The target is a gamma-butyrobetaine hydroxylase-like N-terminal domain-containing protein from Pseudomonadota.

Target sequence: MISPTEIVLDHPARTLTLSWPDGHTQRIGYAQLRVDCPCAECRKIRLDGGRVDARPDLTLDSLEAAGYGIRAVFGDGHARGIYPWPYLADMTARP

Starting nanobody, numbered sequentially along the chain: EVQLVESGGGLVQAGGSLRLFCAASGFTSGYIYSAWLRQAPGKRREWVALIESDGSTEYADSVKDRFTISRDNAKNTVSLQMNSLKPEDTAIYFCAREIRPGRVLWGQGTQVTVSS

Predicted complex (target, then binder):
Amino acid sequence: MISPTEIVLDHPARTLTLSWPDGHTQRIGYAQLRVDCPCAECRKIRLDGGRVDARPDLTLDSLEAAGYGIRAVFGDGHARGIYPWPYLADMTARP
Amino acid sequence: EVQLVESGGGLVQAGGSLRLFCAASGFTSGYIYSAWLRQAPGKRREWVALIESDGSTEYADSVKDRFTISRDNAKNTVSLQMNSLKPEDTAIYFCAREIRPGRVLWGQGTQVTVSS
Repeated sequence: MISPTEIVLDHPARTLTLSWPDGHTQRIGYAQLRVDCPCAECRKIRLDGGRVDARPDLTLDSLEAAGYGIRAVFGDGHARGIYPWPYLADMTARP
Repeated sequence: EVQLVESGGGLVQAGGSLRLFCAASGFTSGYIYSAWLRQAPGKRREWVALIESDGSTEYADSVKDRFTISRDNAKNTVSLQMNSLKPEDTAIYFCAREIRPGRVLWGQGTQVTVSS
């Protein structure tokens, strides 16, 4: 299982930066992370043709280790998503 | 470009069975999950069954123990075995696949009609 070598939170910028073993870095906005939450509730919203809503000023209160990935705890109270390392690696930043 | 194509729909008597197939055309490297959804006349589309890339499955309560989602990695297909069909199962059935976080592909749908 490939996991990041470093994860850095930049709260003023509202971004998460992951450093990977192959040397590349990946930057994900908190709002993007929330929109792409992989929990069952958010998946069902997307499958129903809806969009998961995330304010641009959404905070990320914490990341919790889960061995195979991380659980993100957002300032809107949403904490149901565990993001596996392969899932994070495949996330594409959107402007 | 990857496209999803459903097949196997048709007319069946209540109590009968059907098997739906969802094939991915074109080159696909992987997916996060595949799902079946359905939309009955005048109703919202509803989620029916889901299979993760690791093989774990989940079902809506209305179809639990009657429907089985499975996959065939060699043929790059996902199927839905539907047993003990009821008139309430009448709907257009769609397959969907999340190929990247937040990017879901949809098929065109296949009609299933269950007569009483």

Every structure here is a prediction, and every statement about binding is inferred from those models rather than measured.

The first mutant combines G102A and V104L in the binder's CDR3, and it scores above the starting design. G102 only grazes target D36, R46 and Y87, whereas the alanine rests against D36 and R46. Likewise, V104 hardly reaches target L47, while the longer leucine lies against both L47 and R46. A little more nonpolar bulk seems to fill space between the loop and the target, although this comparison cannot divide the credit between the substitutions. Both carry forward, and this mutant becomes the reference, the best design so far and the one on which the next is built.

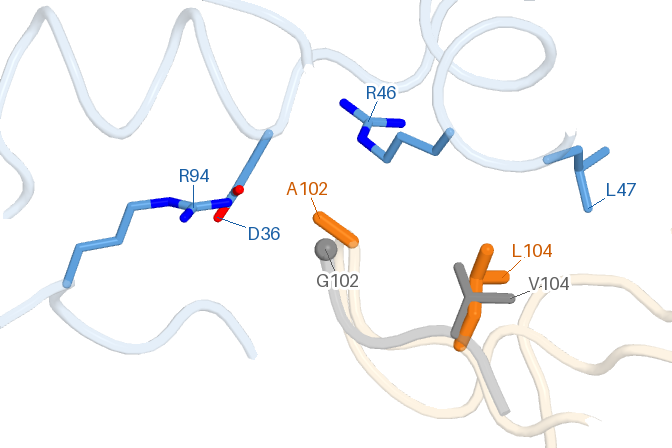
G102A and V104L are shown with the old side chains in gray, the new ones in orange, and target D36, R46, L47 and R94 in blue. Only one of the repeated predictions is pictured each time, with dashes for its possible hydrogen bonds; only those that persist from model to model count as bonds in the text.

With I32H, in CDR1, the modelled interface improves. The isoleucine leans on target Y87, yet the histidine keeps no consistent contact with the target. The gains appear elsewhere: binder Y31 now lies against target D90 and hydrogen-bonds to it, and the backbone of binder A102 forms a hydrogen bond with target Y87. The benefit is therefore probably indirect, with the neighbouring loops settling differently once the isoleucine is gone. H32 stays in the new reference.

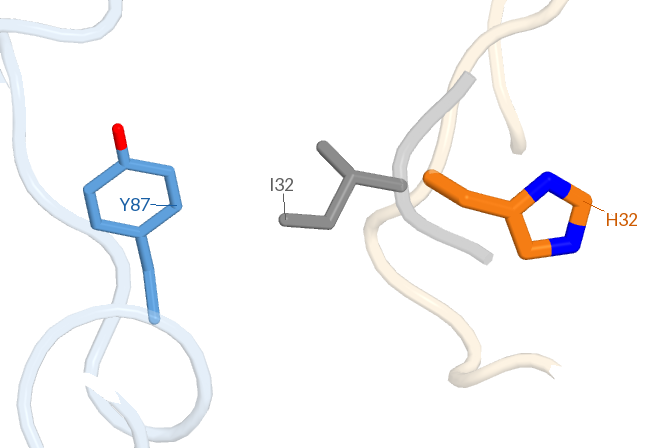
I32H is shown beside target Y87.

E52W, in CDR2, is predicted to bind much more tightly. The glutamate's salt bridge with target R43 gives way to an indole ring lying against A40 and R43. The arginine still finds a countercharge, now binder E98, and also hydrogen-bonds to the backbone of binder Y31. Binder L50 comes against target K44, while binder R45 loses its hydrogen bond to the backbone of target L47. My reading is that R43 is better served by a broad aromatic surface at 52 with the acid supplied from CDR3. This mutant takes over as the reference.

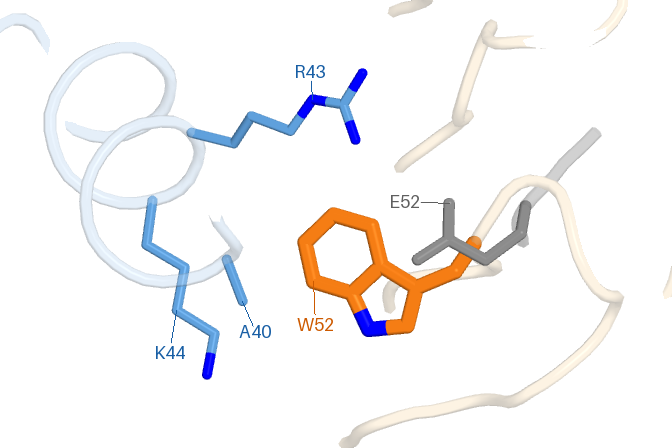
E52W is shown with target A40, R43 and K44.

E98Y, in CDR3, ranks far worse than the reference. E98 forms the salt bridge with target R43, and with tyrosine there the nanobody cannot be placed reliably on the target, so there are no new contacts to interpret. The likely problem is the missing negative charge, perhaps compounded by the bulk of the ring.

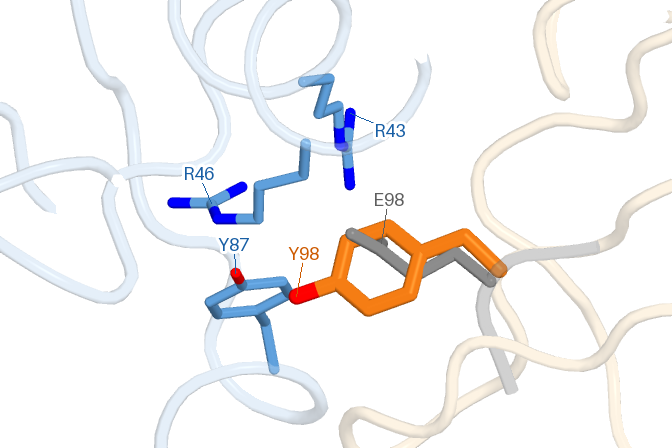
E98Y is overlaid on the reference pose, with target R43, R46 and Y87.

Predicted affinity decreases sharply with P101Q. This CDR3 proline nestles against target Y87, D90 and M91, whereas the glutamine mutant has no well-defined binding mode. Proline offers a compact nonpolar surface and restricts the backbone, and a flexible, polar side chain plausibly gives up both advantages.

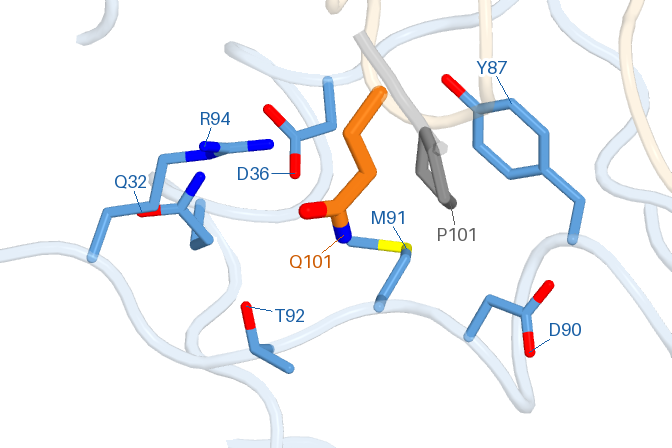
P101Q is placed on the reference pose among target residues including Y87, D90 and M91.

R103K, further along CDR3, leaves the ranking essentially unchanged. The arginine sits near target R94, a potentially repulsive pairing, and the lysine makes no persistent contact. Either that proximity costs little or the lysine, being positive too, does little to relieve it. The reference keeps R103.

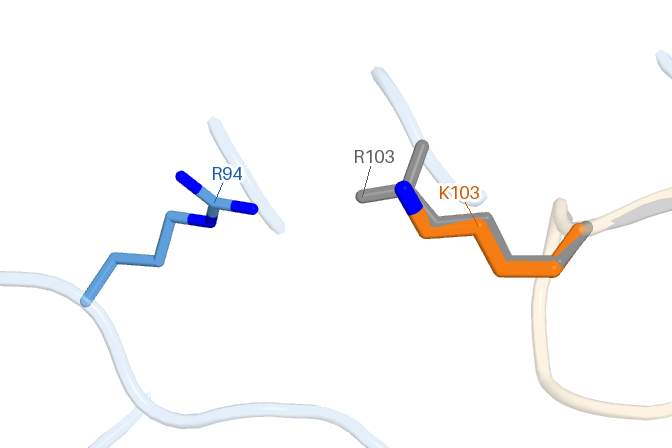
R103K is shown near target R94.

The reversion A102G scores below the reference. Glycine preserves the backbone hydrogen bond to target Y87 but loses the alanine's contact with D36 and R46. This separates out one half of the first mutant and suggests that, in the present background, the methyl group makes a contribution of its own, through packing or by steadying the loop. The alanine stays.

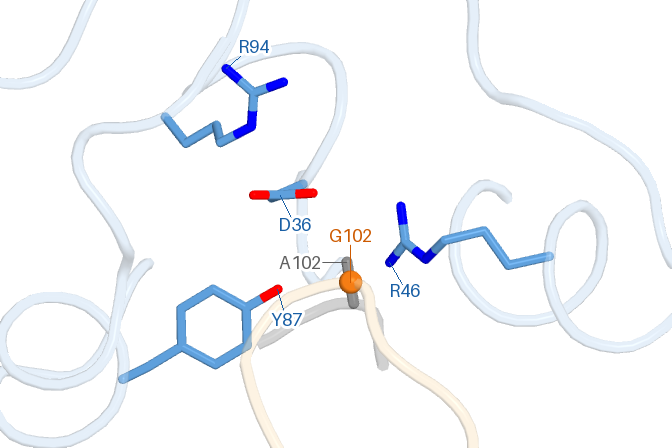
A102G is shown with target D36, R46, Y87 and R94.

At the same position, A102P is predicted to bind far more weakly. Where alanine touches target D36 and R46 and hydrogen-bonds to Y87 through its backbone, proline yields no trustworthy complex. It has no amide hydrogen and allows few backbone angles, so it may disrupt that bond or bend the loop. That would fit the milder loss with glycine, which retains the bond.

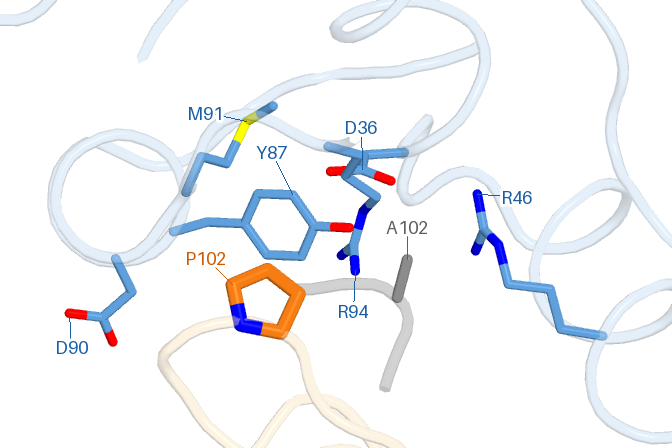
A102P is overlaid on the reference pose, with target residues including D36, R46 and Y87.

With Y33K, in CDR1, the modelled interface deteriorates severely. The tyrosine lies across target R43 and L47, while the position of the lysine mutant on the target is uncertain. Lysine removes the aromatic surface and would bring a positive charge close to R43, and either could be responsible.

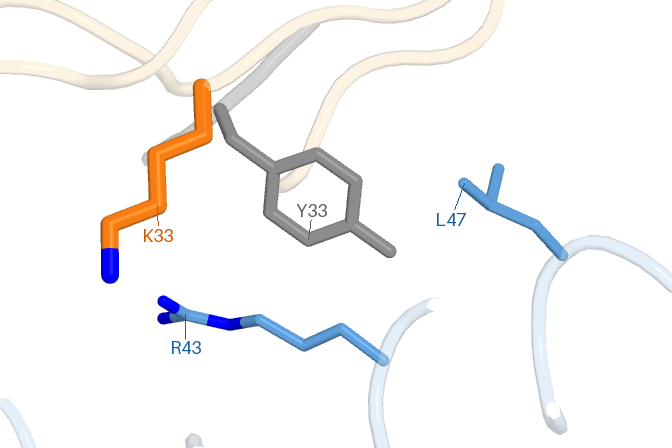
Y33K is placed on the reference pose beside target R43 and L47.

A96H, at the base of CDR3, scores far below the reference. The alanine only brushes target L47, and the histidine mutant gives no dependable pose. A light contact need not mean there is spare room: the imidazole may crowd L47 or the binder's own side chains around it, though the contacts do not establish this.

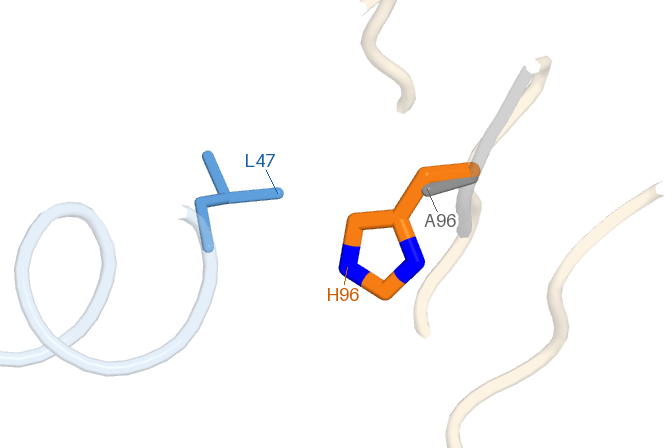
A96H is overlaid on the reference pose next to target L47.

Y33E also ranks far worse. Here there is a modelled complex to inspect, in which the glutamate still lies against target R43 and even forms a salt bridge with it. However, the tyrosine's contact with target L47 is gone, as is the hydrogen bond between the binder's Y31 backbone and R43. Since both charges fare badly at 33, the ring's shape and its coverage of L47 probably matter more than an extra ion pair.

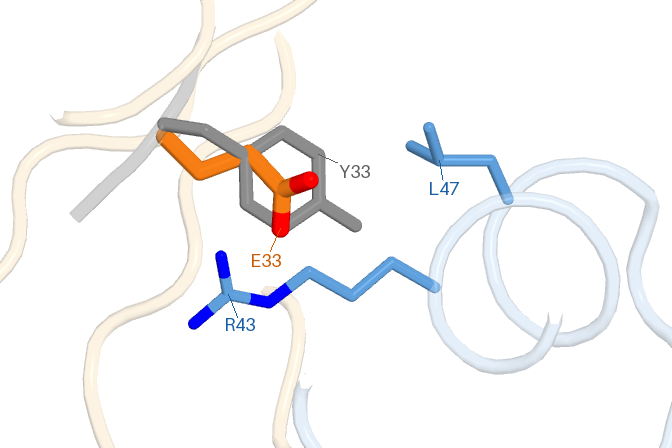
Y33E is shown with target R43 and L47.

For E98Q, predicted affinity decreases steeply. Glutamine is nearly the same size and shape as glutamate but cannot reproduce its salt bridge with target R43, and no convincing bound arrangement emerges. Taken with E98Y, this points to the lost charge, since bulk alone would not explain both results.

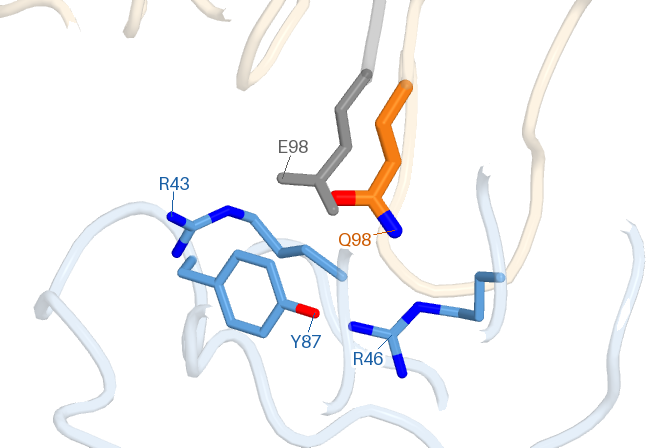
E98Q is shown with target R43, R46 and Y87.

The L104R mutant is predicted to bind much more weakly. Leucine sits against target R46 and L47, whereas arginine leaves the docking unresolved. It would replace a hydrophobic partner for L47 with a positive charge beside R46, which is probably a poor match on both counts.

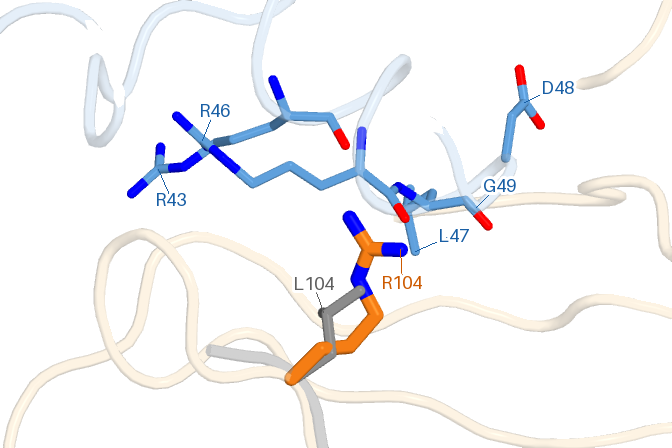
L104R is placed on the reference pose among target residues including R46, L47 and D48.

Together, E98D and P101N score far below the reference. Neither the salt bridge from 98 to target R43 nor the packing of 101 against Y87, D90 and M91 can be followed into this mutant, because its placement is unreliable. Aspartate keeps the charge but shortens its reach, and asparagine exchanges the proline ring for a polar amide. Either or both could account for the loss, so whether aspartate alone is tolerated remains open.

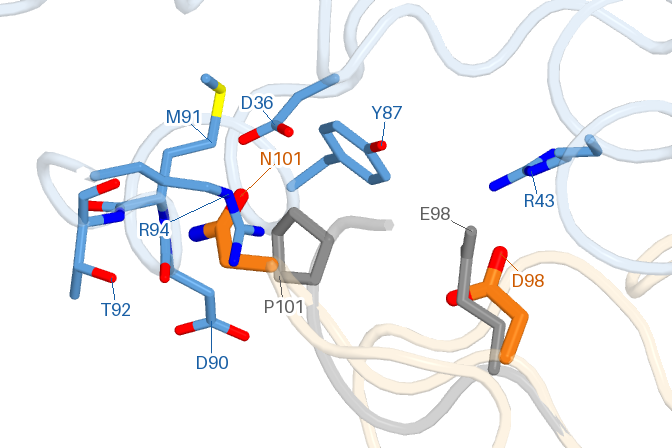
E98D and P101N are overlaid on the reference pose, with target residues including R43, Y87, D90 and M91.

The modelled interface deteriorates greatly with E58Q, in CDR2. E58 pairs with target K44, and once the acid becomes an amide the prediction no longer settles on a binding mode. The parallel with E98Q suggests that this basic stretch of the target needs a countercharge at K44 as well as at R43.

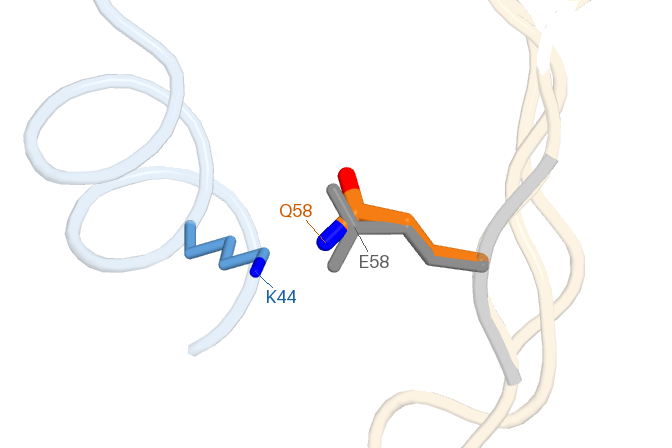
E58Q is placed on the reference pose beside target K44.

Combining Y33G with P101W gives a mutant that ranks much worse. Glycine removes the ring that covers target R43 and L47, while tryptophan puts a very large side chain where proline fits against Y87, D90 and M91. The resulting complex is too uncertain to read. Both positions are sensitive to other single substitutions, so the loss cannot be assigned to just one.

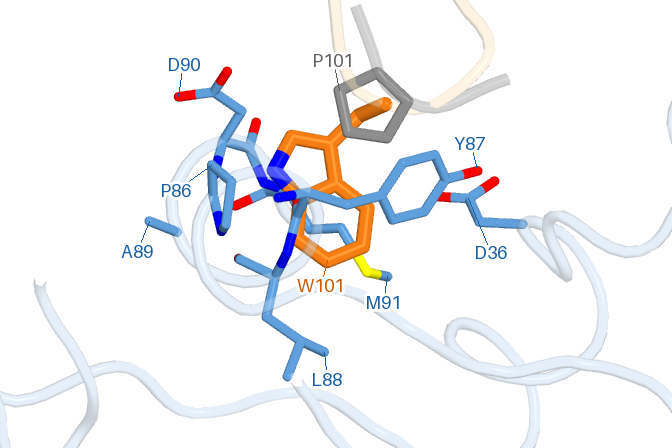
P101W is overlaid on the reference pose among target residues including Y87, D90 and M91.

P101I is predicted to bind far more weakly than the reference. Isoleucine could in principle offer target Y87, D90 and M91 a nonpolar surface as proline does, yet the mutant finds no credible pose. Hydrophobicity alone thus seems insufficient. Alongside P101Q, the result suggests that proline's particular shape, or its constraint on CDR3, is what counts.

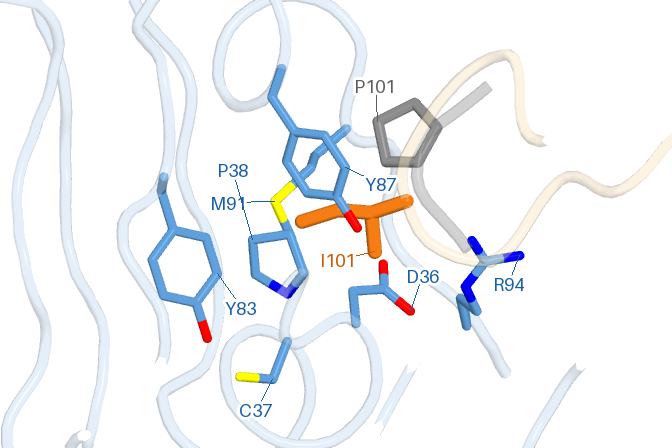
P101I is placed on the reference pose, with target residues including D36, Y87 and M91.

The best design overall is the reference established by E52W, which carries I32H, E52W, G102A and V104L. It ranks far better than the starting nanobody, and its interface is predicted with confidence.

Final sequence: EVQLVESGGGLVQAGGSLRLFCAASGFTSGYHYSAWLRQAPGKRREWVALIWSDGSTEYADSVKDRFTISRDNAKNTVSLQMNSLKPEDTAIYFCAREIRPARLLWGQGTQVTVSS

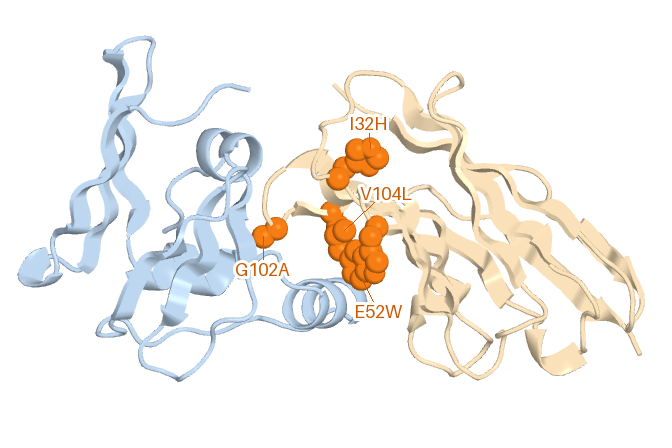
The whole final complex is shown with the target in pale blue, the binder in pale orange, and the side chains that differ from the start as orange spheres.

What the predictions favor against this target is a binder that both covers the helical stretch from A40 to L47 and answers its positive charges. They favor glutamates at binder positions 98 and 58, paired with target R43 and K44 respectively, and aromatic rings at 33 and 52 lying against R43. Target L47 is best met by nonpolar surface, supplied here by binder Y33, A35, L37, L50 and L104, with a small residue at 96 nearby.

Around target Y87, D90 and M91, the models favor proline at binder position 101 and alanine at 102, whose backbone bonds to Y87 while the residue also touches target D36 and R46. Binder Y31 links the two regions by reaching both target R43 and D90, and histidine is preferred to isoleucine at 32 despite lacking a stable contact of its own. Position 103 accepts arginine or lysine about equally.

The substitutions to avoid in the binder, on these predictions, are those that neutralize E58 or E98, put a charged side chain in place of Y33 or an arginine in place of L104, add bulk at 96, replace P101, or put glycine or proline at 102. A new salt bridge does not appear to repay the loss of well-placed aromatic packing.